# Substitutions in an antibody Fv against a DUF7662 domain-containing protein

The target is a DUF7662 domain-containing protein from Streptosporangiales: MVRREQYERLERHLRSDGRQRIEMTFAEVSAVIGAALPRSAFDYQAWWATDSKHTQAVWLNAGFQARPNLTAQRATFTKTADG

The starting Fv, with heavy (HC) and light (LC) chains each numbered sequentially, is: VH: EVQLVESGGGLVQPGGSLRLSCAASGFPLSFRFMNWVRQAPGKGLEWVGEIEPKALGSTTHYAESVKGRFTISRDDSKNSLYLQMNSLKTEDTAVYYCARESTTNDPDESPELVLGPWGQGTTVTVSS VL: DIVMTQTPLSLSVTPGQPASISCKSSQSLLDEYGFTYLNWVLQKPGQSPQRLIYEISKRDSGVPDRFSGSGSGTDFTLKISRVEAEDVGVYYCMQSLEGWTFGQGTKLEIK

Co-folded model of the target and the binder:
């Protein structure tokens, strides 16, 4: 089980990057978090496209929307219009 | 086109060994949870085990009925999944399928990636 | 070990009539992120199994809308609103939360 504080490492990473569009492999995301991604991240596009009420959705707090490519195991974080 | 093709089945005596292969095309095996499932003659489906994506360390898990006797492995360079079966019992007689765990509505996936998460099967008969 | 229990184990249905299959799990299939790992799999005569439904109610690509899944917690149902001849086969519920576990299967036949 990935803890909230581990997901917060990803939030800080994205917030500190400065780019409007950030591509990361699932392995790179996992390395930043310091834990393996859950099975749901590999199985469901909706895991990445969730709203702010879910503990993993820290990219929203950093002002990004996430878009996964499950086949390529890549996530694209794009700065939102309001944030 | 996404395809999974099982091979390596045959007739073997109890206590023997066999190695099954599953050749994948149309997607990298290392990116997916891959599973082995078996079906004894006239019976239902039974999960055998899984291997996790390379990103999760390629960790394997097994049903209690095969733990310690069967080993799942993957060769990324050949895009192939293997099931090494040792200490075979008559109860292991079945058609063996490899199966990809399906993903949901991925906008980057082509239609052929959705067509078949299961192979055609390969038959193992354990009989004296 | 998660146990999956299906009822009935066989159904004989007149074409055009509805069918309903129940599945119960020995524990919740809900993960911490709100996904429920309940699937329905069909094995048509002489064919490899194929998934019809994932996450309780979501149809895989190409699955007709006469198939619907419902349920929550540990109780799940697959419904076929209007059975057709091509629907014959064995239907399995399957959990995919911790490994895979199949129910016993429900054989659907046309009467």
């Amino acid at each position: 089980m990935v803890r909230r504080e581990q997901y917060e490492r990803l939030e800080r990473h994205l917030r500190s990057d400065g780019r409007q569009r950030i591509e990361m492999t699932f392995a790179e995301v996992s390395a930043v978090i310091g834990a393996a991604l859950p099975r749901s991240a590999f199985d469901y596009q909706a895991w990445w496209a969730t709203d702010s009420k879910h503990t993993q959705a820290v990219w929203l707090n950093a002002g990004f929307q996430a878009r996964p490519n499950l086949t390529a195991q890549r996530a694209t974080f794009t700065k939102t219009a309001d944030g | 086109e996404v395809q999974l093709v099982e091979s390596g089945g045959g007739l073997v005596q109890p206590g023997g060994s066999l190695r099954l292969s599953c050749a994948a095309s149309g997607f990298p095996l290392s990116f997916r949870f891959m599973n082995w499932v078996r079906q004894a003659p006239g019976k239902g489906l039974e999960w055998v085990g899984e291997i996790e994506p390379k990103a999760l360390g390629s960790t394997t898990h097994y049903a209690e009925s095969v733990k310690g006797r069967f080993t799942i492995s993957r060769d990324d360079s050949k895009n192939s999944l293997y099931l090494q079966m040792n200490s075979l019992k008559t109860e292991d007689t079945a058609v063996y399928y490899c199966a990809r765990e399906s993903t949901t509505n991925d906008p980057d996936e082509s239609p052929e990636l959705v067509l078949g998460p299961w192979g055609q099967g390969t038959t193992v008969t354990v009989s004296s | 070990d998660i146990v999956m229990t299906q009822t009935p184990l066989s159904l004989s249905v007149t074409p055009g009539q509805p069918a309903s299959i129940s599945c119960k799990s020995s524990q919740s299939l809900l993960d911490e992120y709100g996904f429920t790992y309940l699937n329905w799999v069909l094995q048509k005569p002489g064919q490899s199994p194929q998934r019809l439904i994932y996450e309780i109610s979501k149809r895989d690509s190409g699955v007709p809308d006469r198939f619907s899944g419902s349920g929550s917690g540990t109780d799940f149902t697959l419904k076929i609103s209007r059975v057709e001849a091509e629907d014959v086969g064995v239907y399995y519920c399957m959990q995919s939360l911790e490994g895979w576990t199949f129910g016993q299967g429900t054989k659907l036949e046309i009467k």

Every structure and outcome here reflects a computed view of the interface rather than a laboratory measurement.

## Step 1: HC p.Thr103Arg

Compared with the starting design, HC p.Thr103Arg produces looser predicted binding. The threonine, in CDR-H3, rests against target Leu70. The arginine variant cannot be placed reliably, so its contacts offer no explanation, and the starting design remains the current lead.

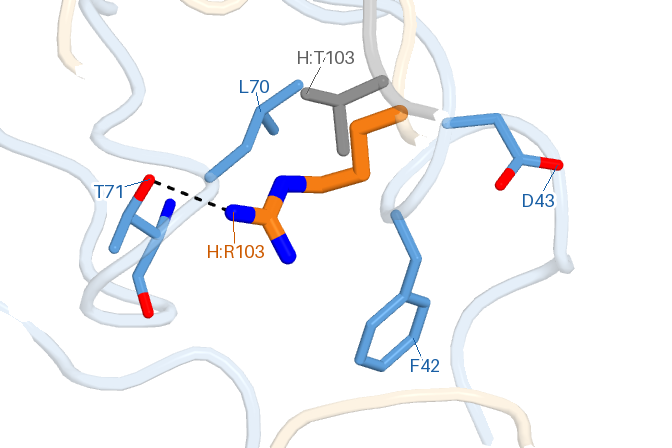
HC p.Thr103Arg near target Phe42, Asp43, Leu70 and Thr71, with the old side chain gray, the new one orange and target residues blue. Only one of the repeated predictions is pictured each time, with dashes for its possible hydrogen bonds; the discussion ignores those that don't recur across predictions.

## Step 2: HC p.Phe33Asp and HC p.Ala55Trp

The variant carrying HC p.Phe33Asp and HC p.Ala55Trp is predicted to be a weaker binder than the current lead and is discarded. Both original residues touch target Phe42, and HC Phe33 also meets target Arg39. No dependable pose emerges, but an added charge or a bulky ring may fit this patch poorly.

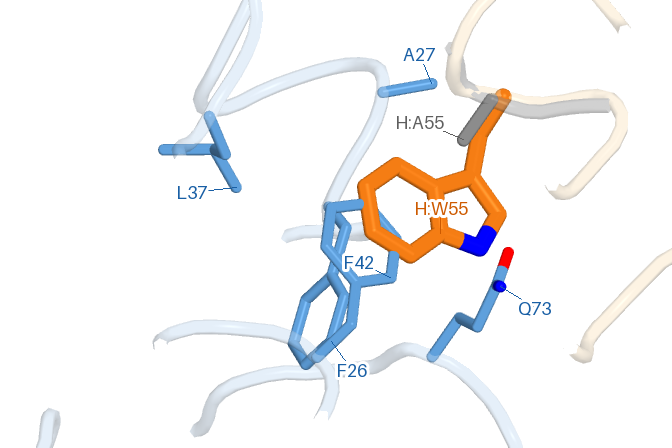
HC p.Ala55Trp, overlaid on the earlier design's pose, near target Phe26, Ala27, Leu37 and Phe42.

## Step 3: HC p.Glu101Arg

After HC p.Glu101Arg, the binder shows a gain in predicted affinity and becomes the current lead. The CDR-H3 glutamate forms a salt bridge with target Arg39 but lies near the negative target Asp43. Arginine reverses this arrangement, packing and pairing with Asp43 while sitting near the positive Arg39. LC Tyr37 also gains a hydrogen bond to target Asp43. The exchange plausibly pays because target Arg39 already has another partner in HC Glu50.

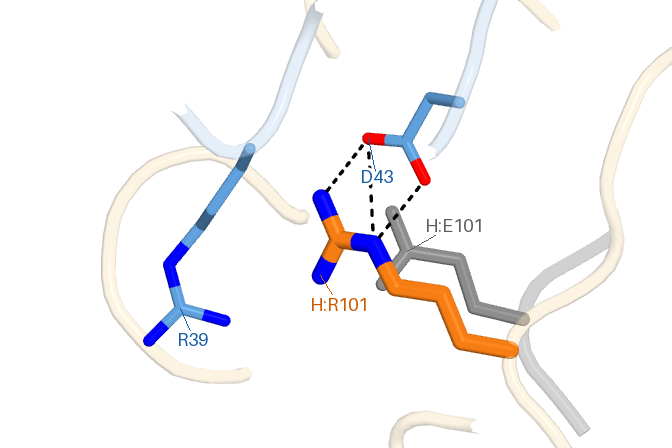
HC p.Glu101Arg with target Arg39 and Asp43.

## Step 4: HC p.Phe33His and HC p.Leu56Tyr

Together, HC p.Phe33His and HC p.Leu56Tyr loosen modelled binding, leaving the current lead unchanged. HC Phe33 lies against target Arg39 and Phe42, and HC Leu56 against target Ala36 and Phe42. The new contacts are uncertain, although the greater polarity of either replacement could disturb this packing.

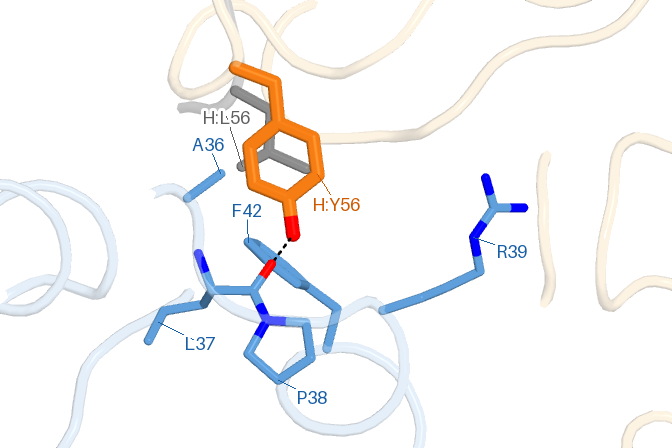
HC p.Leu56Tyr beside target Ala36, Leu37, Pro38, Arg39 and Phe42.

## Step 5: HC p.Pro53Asp and HC p.Arg101Lys

The variant with HC p.Pro53Asp and HC p.Arg101Lys is expected to bind more weakly than the current lead and is dropped. The CDR-H2 proline contacts target Phe42, while the arginine pairs with target Asp43. Neither replacement is confidently located. Lysine keeps the charge, so the cost may lie in losing arginine's broader hydrogen-bonding group, proline's rigid nonpolar ring, or both.

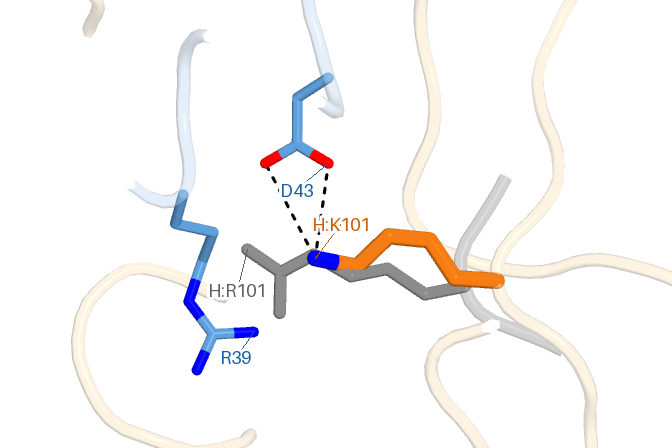
HC p.Arg101Lys with target Arg39 and Asp43.

## Step 6: HC p.Thr103Arg and HC p.Thr104Ser

After HC p.Thr103Arg and HC p.Thr104Ser, computed affinity rises above that of the current lead, and both are kept. HC Thr103 by now touches target Asp43, whereas arginine also reaches target Leu70 and Thr71, hydrogen bonding to the latter. Serine preserves threonine's backbone pairing with target Asp43 and contact with Tyr44, adding a hydrogen bond to the Asp43 backbone. HC Glu109 gains one to target Thr71.

The same arginine is unfavorable in step 1, so its value seems to depend on HC Arg101, HC Ser104 or both.

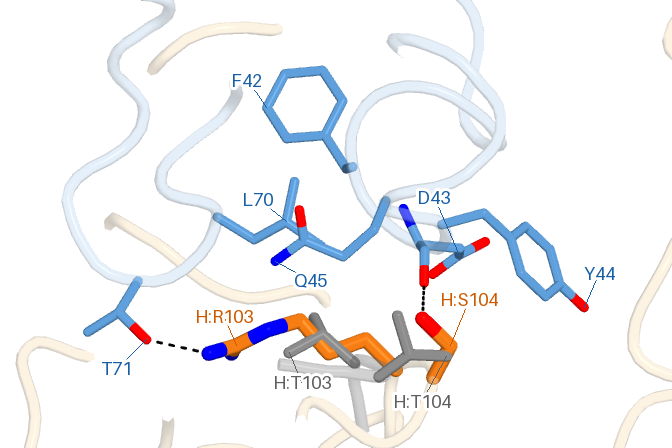
HC p.Thr103Arg and HC p.Thr104Ser among target Asp43, Tyr44, Leu70 and Thr71.

## Step 7: HC p.Asp106Arg and LC p.Glu32Ile

Against the current lead, HC p.Asp106Arg with LC p.Glu32Ile produces much looser predicted binding, and neither is retained. The aspartate hydrogen bonds to target Gln45, and the glutamate touches target Met1. Two negative charges disappear at once, but without a trustworthy pose the cause is unresolved.

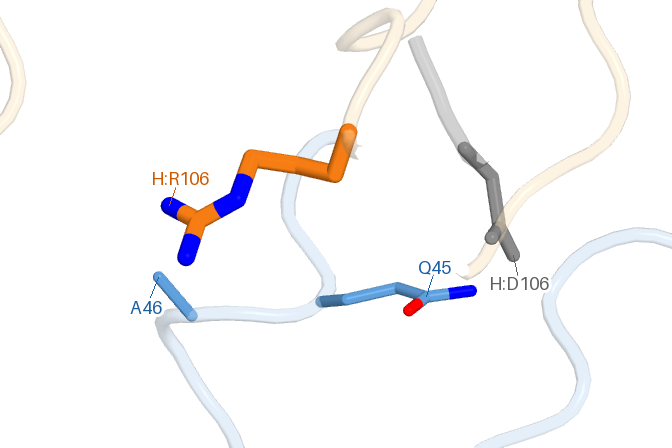
HC p.Asp106Arg near target Gln45 and Ala46.

## Step 8: HC p.Phe33Trp and LC p.Tyr33Thr

The HC p.Phe33Trp and LC p.Tyr33Thr variant is modelled as a far weaker binder than the current lead and is set aside. The CDR-L1 tyrosine hydrogen bonds to target Tyr7 and nestles against target Pro38, Trp47 and Gln56. The new geometry is uncertain, but threonine is probably too short to span these residues, and tryptophan may crowd phenylalanine's site on target Arg39 and Phe42.

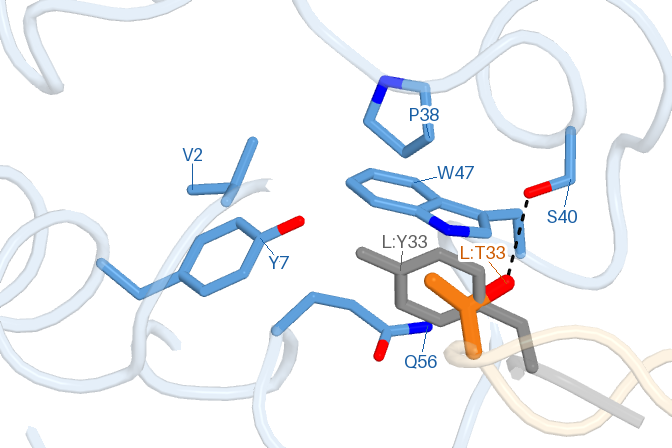
LC p.Tyr33Thr among target Tyr7, Pro38, Trp47 and Gln56.

## Step 9: HC p.Phe31Lys

After HC p.Phe31Lys, the binder shows a large loss in predicted affinity, so the current lead stands. This CDR-H1 phenylalanine lies against target Ala72 and Gln73, its backbone hydrogen bonding to the latter. Lysine has no reliable placement, but since it could offer the same backbone bond, the missing ring is a likely cause.

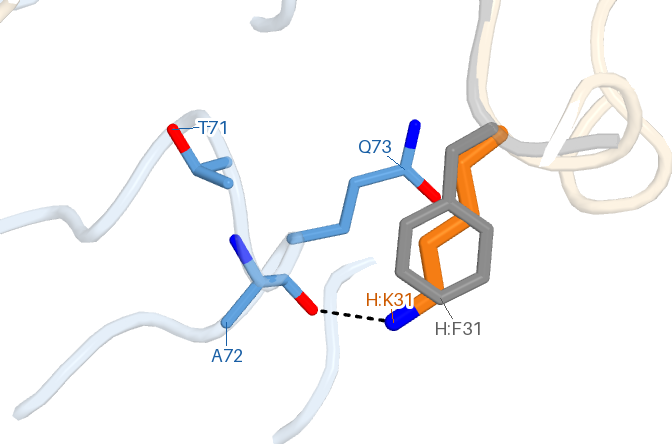
HC p.Phe31Lys beside target Thr71, Ala72 and Gln73.

## Step 10: HC p.Asp106Gly

HC p.Asp106Gly produces computed binding about equivalent to that of the current lead and is not adopted. Aspartate hydrogen bonds to target Gln45, which glycine only grazes. HC Glu109 appears to compensate, trading its bond to target Thr71 for bonds to target Gln45 and the Leu70 backbone, plus contact with Asn69.

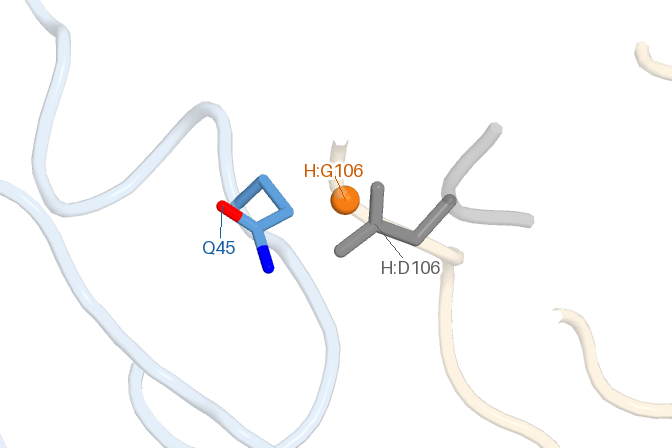
HC p.Asp106Gly with target Gln45.

## Step 11: HC p.Ser102Asn and HC p.Ser104Arg

The variant combining HC p.Ser102Asn and HC p.Ser104Arg is predicted to bind far more weakly than the current lead and is discarded. HC Ser102 merely brushes target Asp43, whereas HC Ser104 bonds to that residue's backbone and touches target Tyr44. Arginine may be too large for so close an approach, though no credible pose supports this and asparagine could contribute.

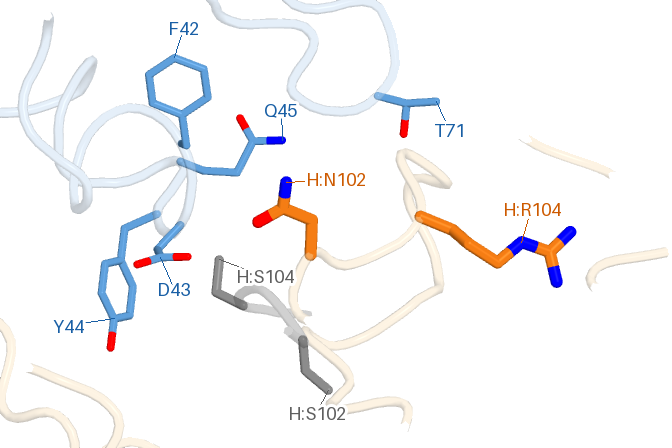
HC p.Ser102Asn and HC p.Ser104Arg, overlaid on the earlier design's pose, near target Asp43, Tyr44 and Gln45.

## Step 12: HC p.Ala55Tyr

After HC p.Ala55Tyr, modelled affinity falls far below that of the current lead, so alanine stays. Its methyl group sits against target Phe42, while the tyrosine cannot be positioned with confidence. Together with the tryptophan in step 2, this suggests little room for large rings at this CDR-H2 position.

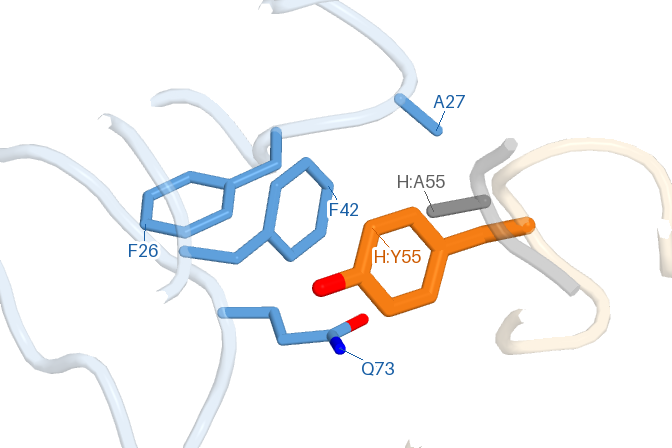
HC p.Ala55Tyr, overlaid on the earlier design's pose, near target Phe26, Ala27, Phe42 and Gln73.

## Step 13: HC p.Asn105Leu

Compared with the current lead, HC p.Asn105Leu produces tighter predicted binding and is carried forward. The CDR-H3 asparagine has no persistent target contact, and leucine scarcely reaches target Gln45. Elsewhere, HC Phe31 gains contact with target Thr71 while LC Tyr54 loses contact with target Tyr44. These changes do not clearly explain the gain.

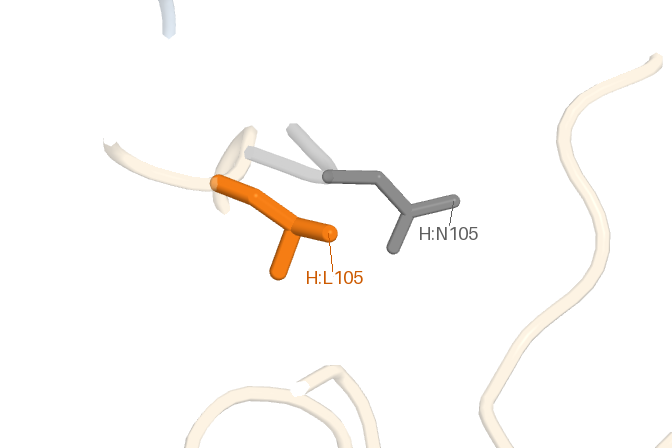
HC p.Asn105Leu, with no target residue close enough to be drawn.

## Step 14: HC p.Leu56Ile and HC p.Leu113Gln

The HC p.Leu56Ile and HC p.Leu113Gln variant is computed to be a stronger binder and becomes the current lead. Isoleucine keeps leucine's contacts with target Ala36 and Phe42 and adds Leu37, while HC Ala55 now reaches target Ala27. Neither residue at HC position 113 steadily contacts the target. Isoleucine's branching may suit this nonpolar surface, but the two effects cannot be separated.

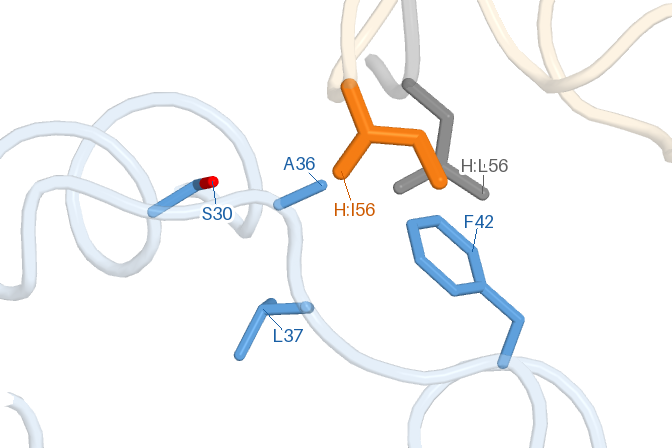
HC p.Leu56Ile near target Ser30, Ala36, Leu37 and Phe42.

## Step 15: HC p.Phe33Met and LC p.Gly34Lys

After HC p.Phe33Met and LC p.Gly34Lys, expected affinity drops sharply, and the current lead is retained. The phenylalanine covers target Arg39 and Phe42, and the glycine lightly touches target His54. The variant's pose is unresolved, but losing either a flat ring or glycine's backbone freedom could be costly.

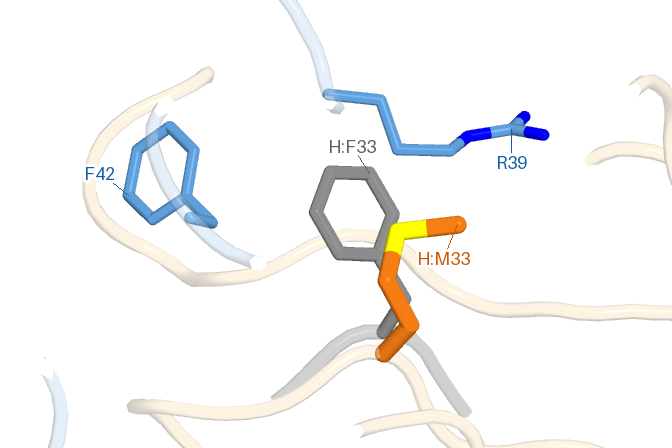
HC p.Phe33Met with target Arg39 and Phe42.

## Step 16: HC p.Phe31Glu and LC p.Tyr54Arg

Relative to the current lead, HC p.Phe31Glu with LC p.Tyr54Arg produces much looser predicted binding, and both are rejected. Glutamate keeps the backbone bond and contact with target Gln73 but loses Thr71 and Ala72. In the LC framework, arginine gives up tyrosine's contact with target Tyr44.

HC Arg103 gains a bond to the target Leu70 backbone, but HC Ser104 loses one to the target Gln45 backbone, and HC Asp106 loses its packing against target Leu70 and its bond to the Thr71 backbone. Removing two aromatic contacts thus appears to unsettle CDR-H3 as well.

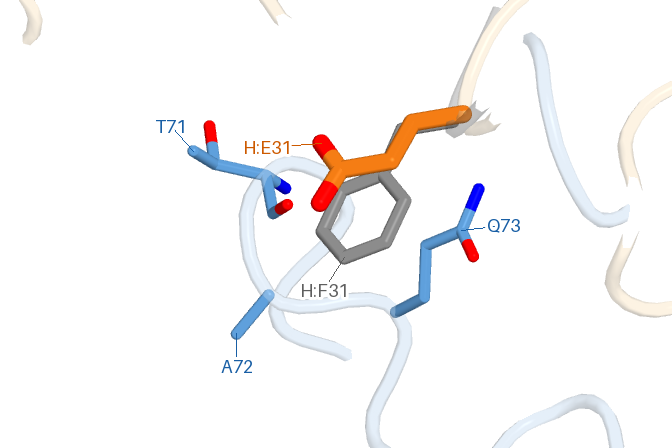
HC p.Phe31Glu beside target Thr71, Ala72 and Gln73.

## The final design and what the target favors

The best design comes from step 14 and carries HC p.Leu56Ile, p.Glu101Arg, p.Thr103Arg, p.Thr104Ser, p.Asn105Leu and p.Leu113Gln. Its interface is confidently modelled, and it is predicted to bind far better than the starting design.

Its sequence is: VH: EVQLVESGGGLVQPGGSLRLSCAASGFPLSFRFMNWVRQAPGKGLEWVGEIEPKAIGSTTHYAESVKGRFTISRDDSKNSLYLQMNSLKTEDTAVYYCARRSRSLDPDESPEQVLGPWGQGTTVTVSS VL: DIVMTQTPLSLSVTPGQPASISCKSSQSLLDEYGFTYLNWVLQKPGQSPQRLIYEISKRDSGVPDRFSGSGSGTDFTLKISRVEAEDVGVYYCMQSLEGWTFGQGTKLEIK

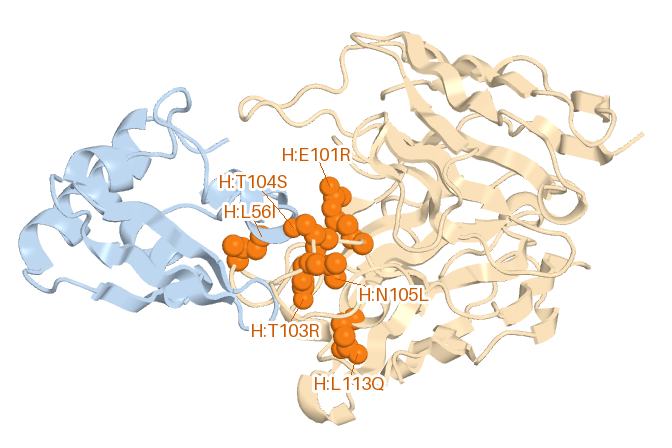
The final complex, with the target pale blue, the binder pale orange and side chains that differ from the start as orange spheres.

The predictions favor closely fitted nonpolar residues around target Phe42: HC Phe33, Pro53, a small Ala55 and a branched Ile56. They also favor an aromatic HC Phe31 against target Thr71 to Gln73. Charges appear best divided, with HC Glu50 and Glu52 pairing with target Arg39, and HC Arg101 with target Asp43. In that setting, a long HC Arg103 reaches target Thr71 and a small, polar HC Ser104 bonds to the target backbone. LC Tyr33, Phe35, Tyr37 and Tyr54 supply aromatic packing around target Pro38, Tyr44 and Trp47, although none is tested alone.

The predictions most clearly disfavor charge at HC position 31 and large rings at HC position 55. Every variant replacing HC Phe33 also fares worse, though always alongside a second substitution. HC position 106 tolerates glycine, and the preference for HC Leu105 suggests that loop residues with little direct contact matter too.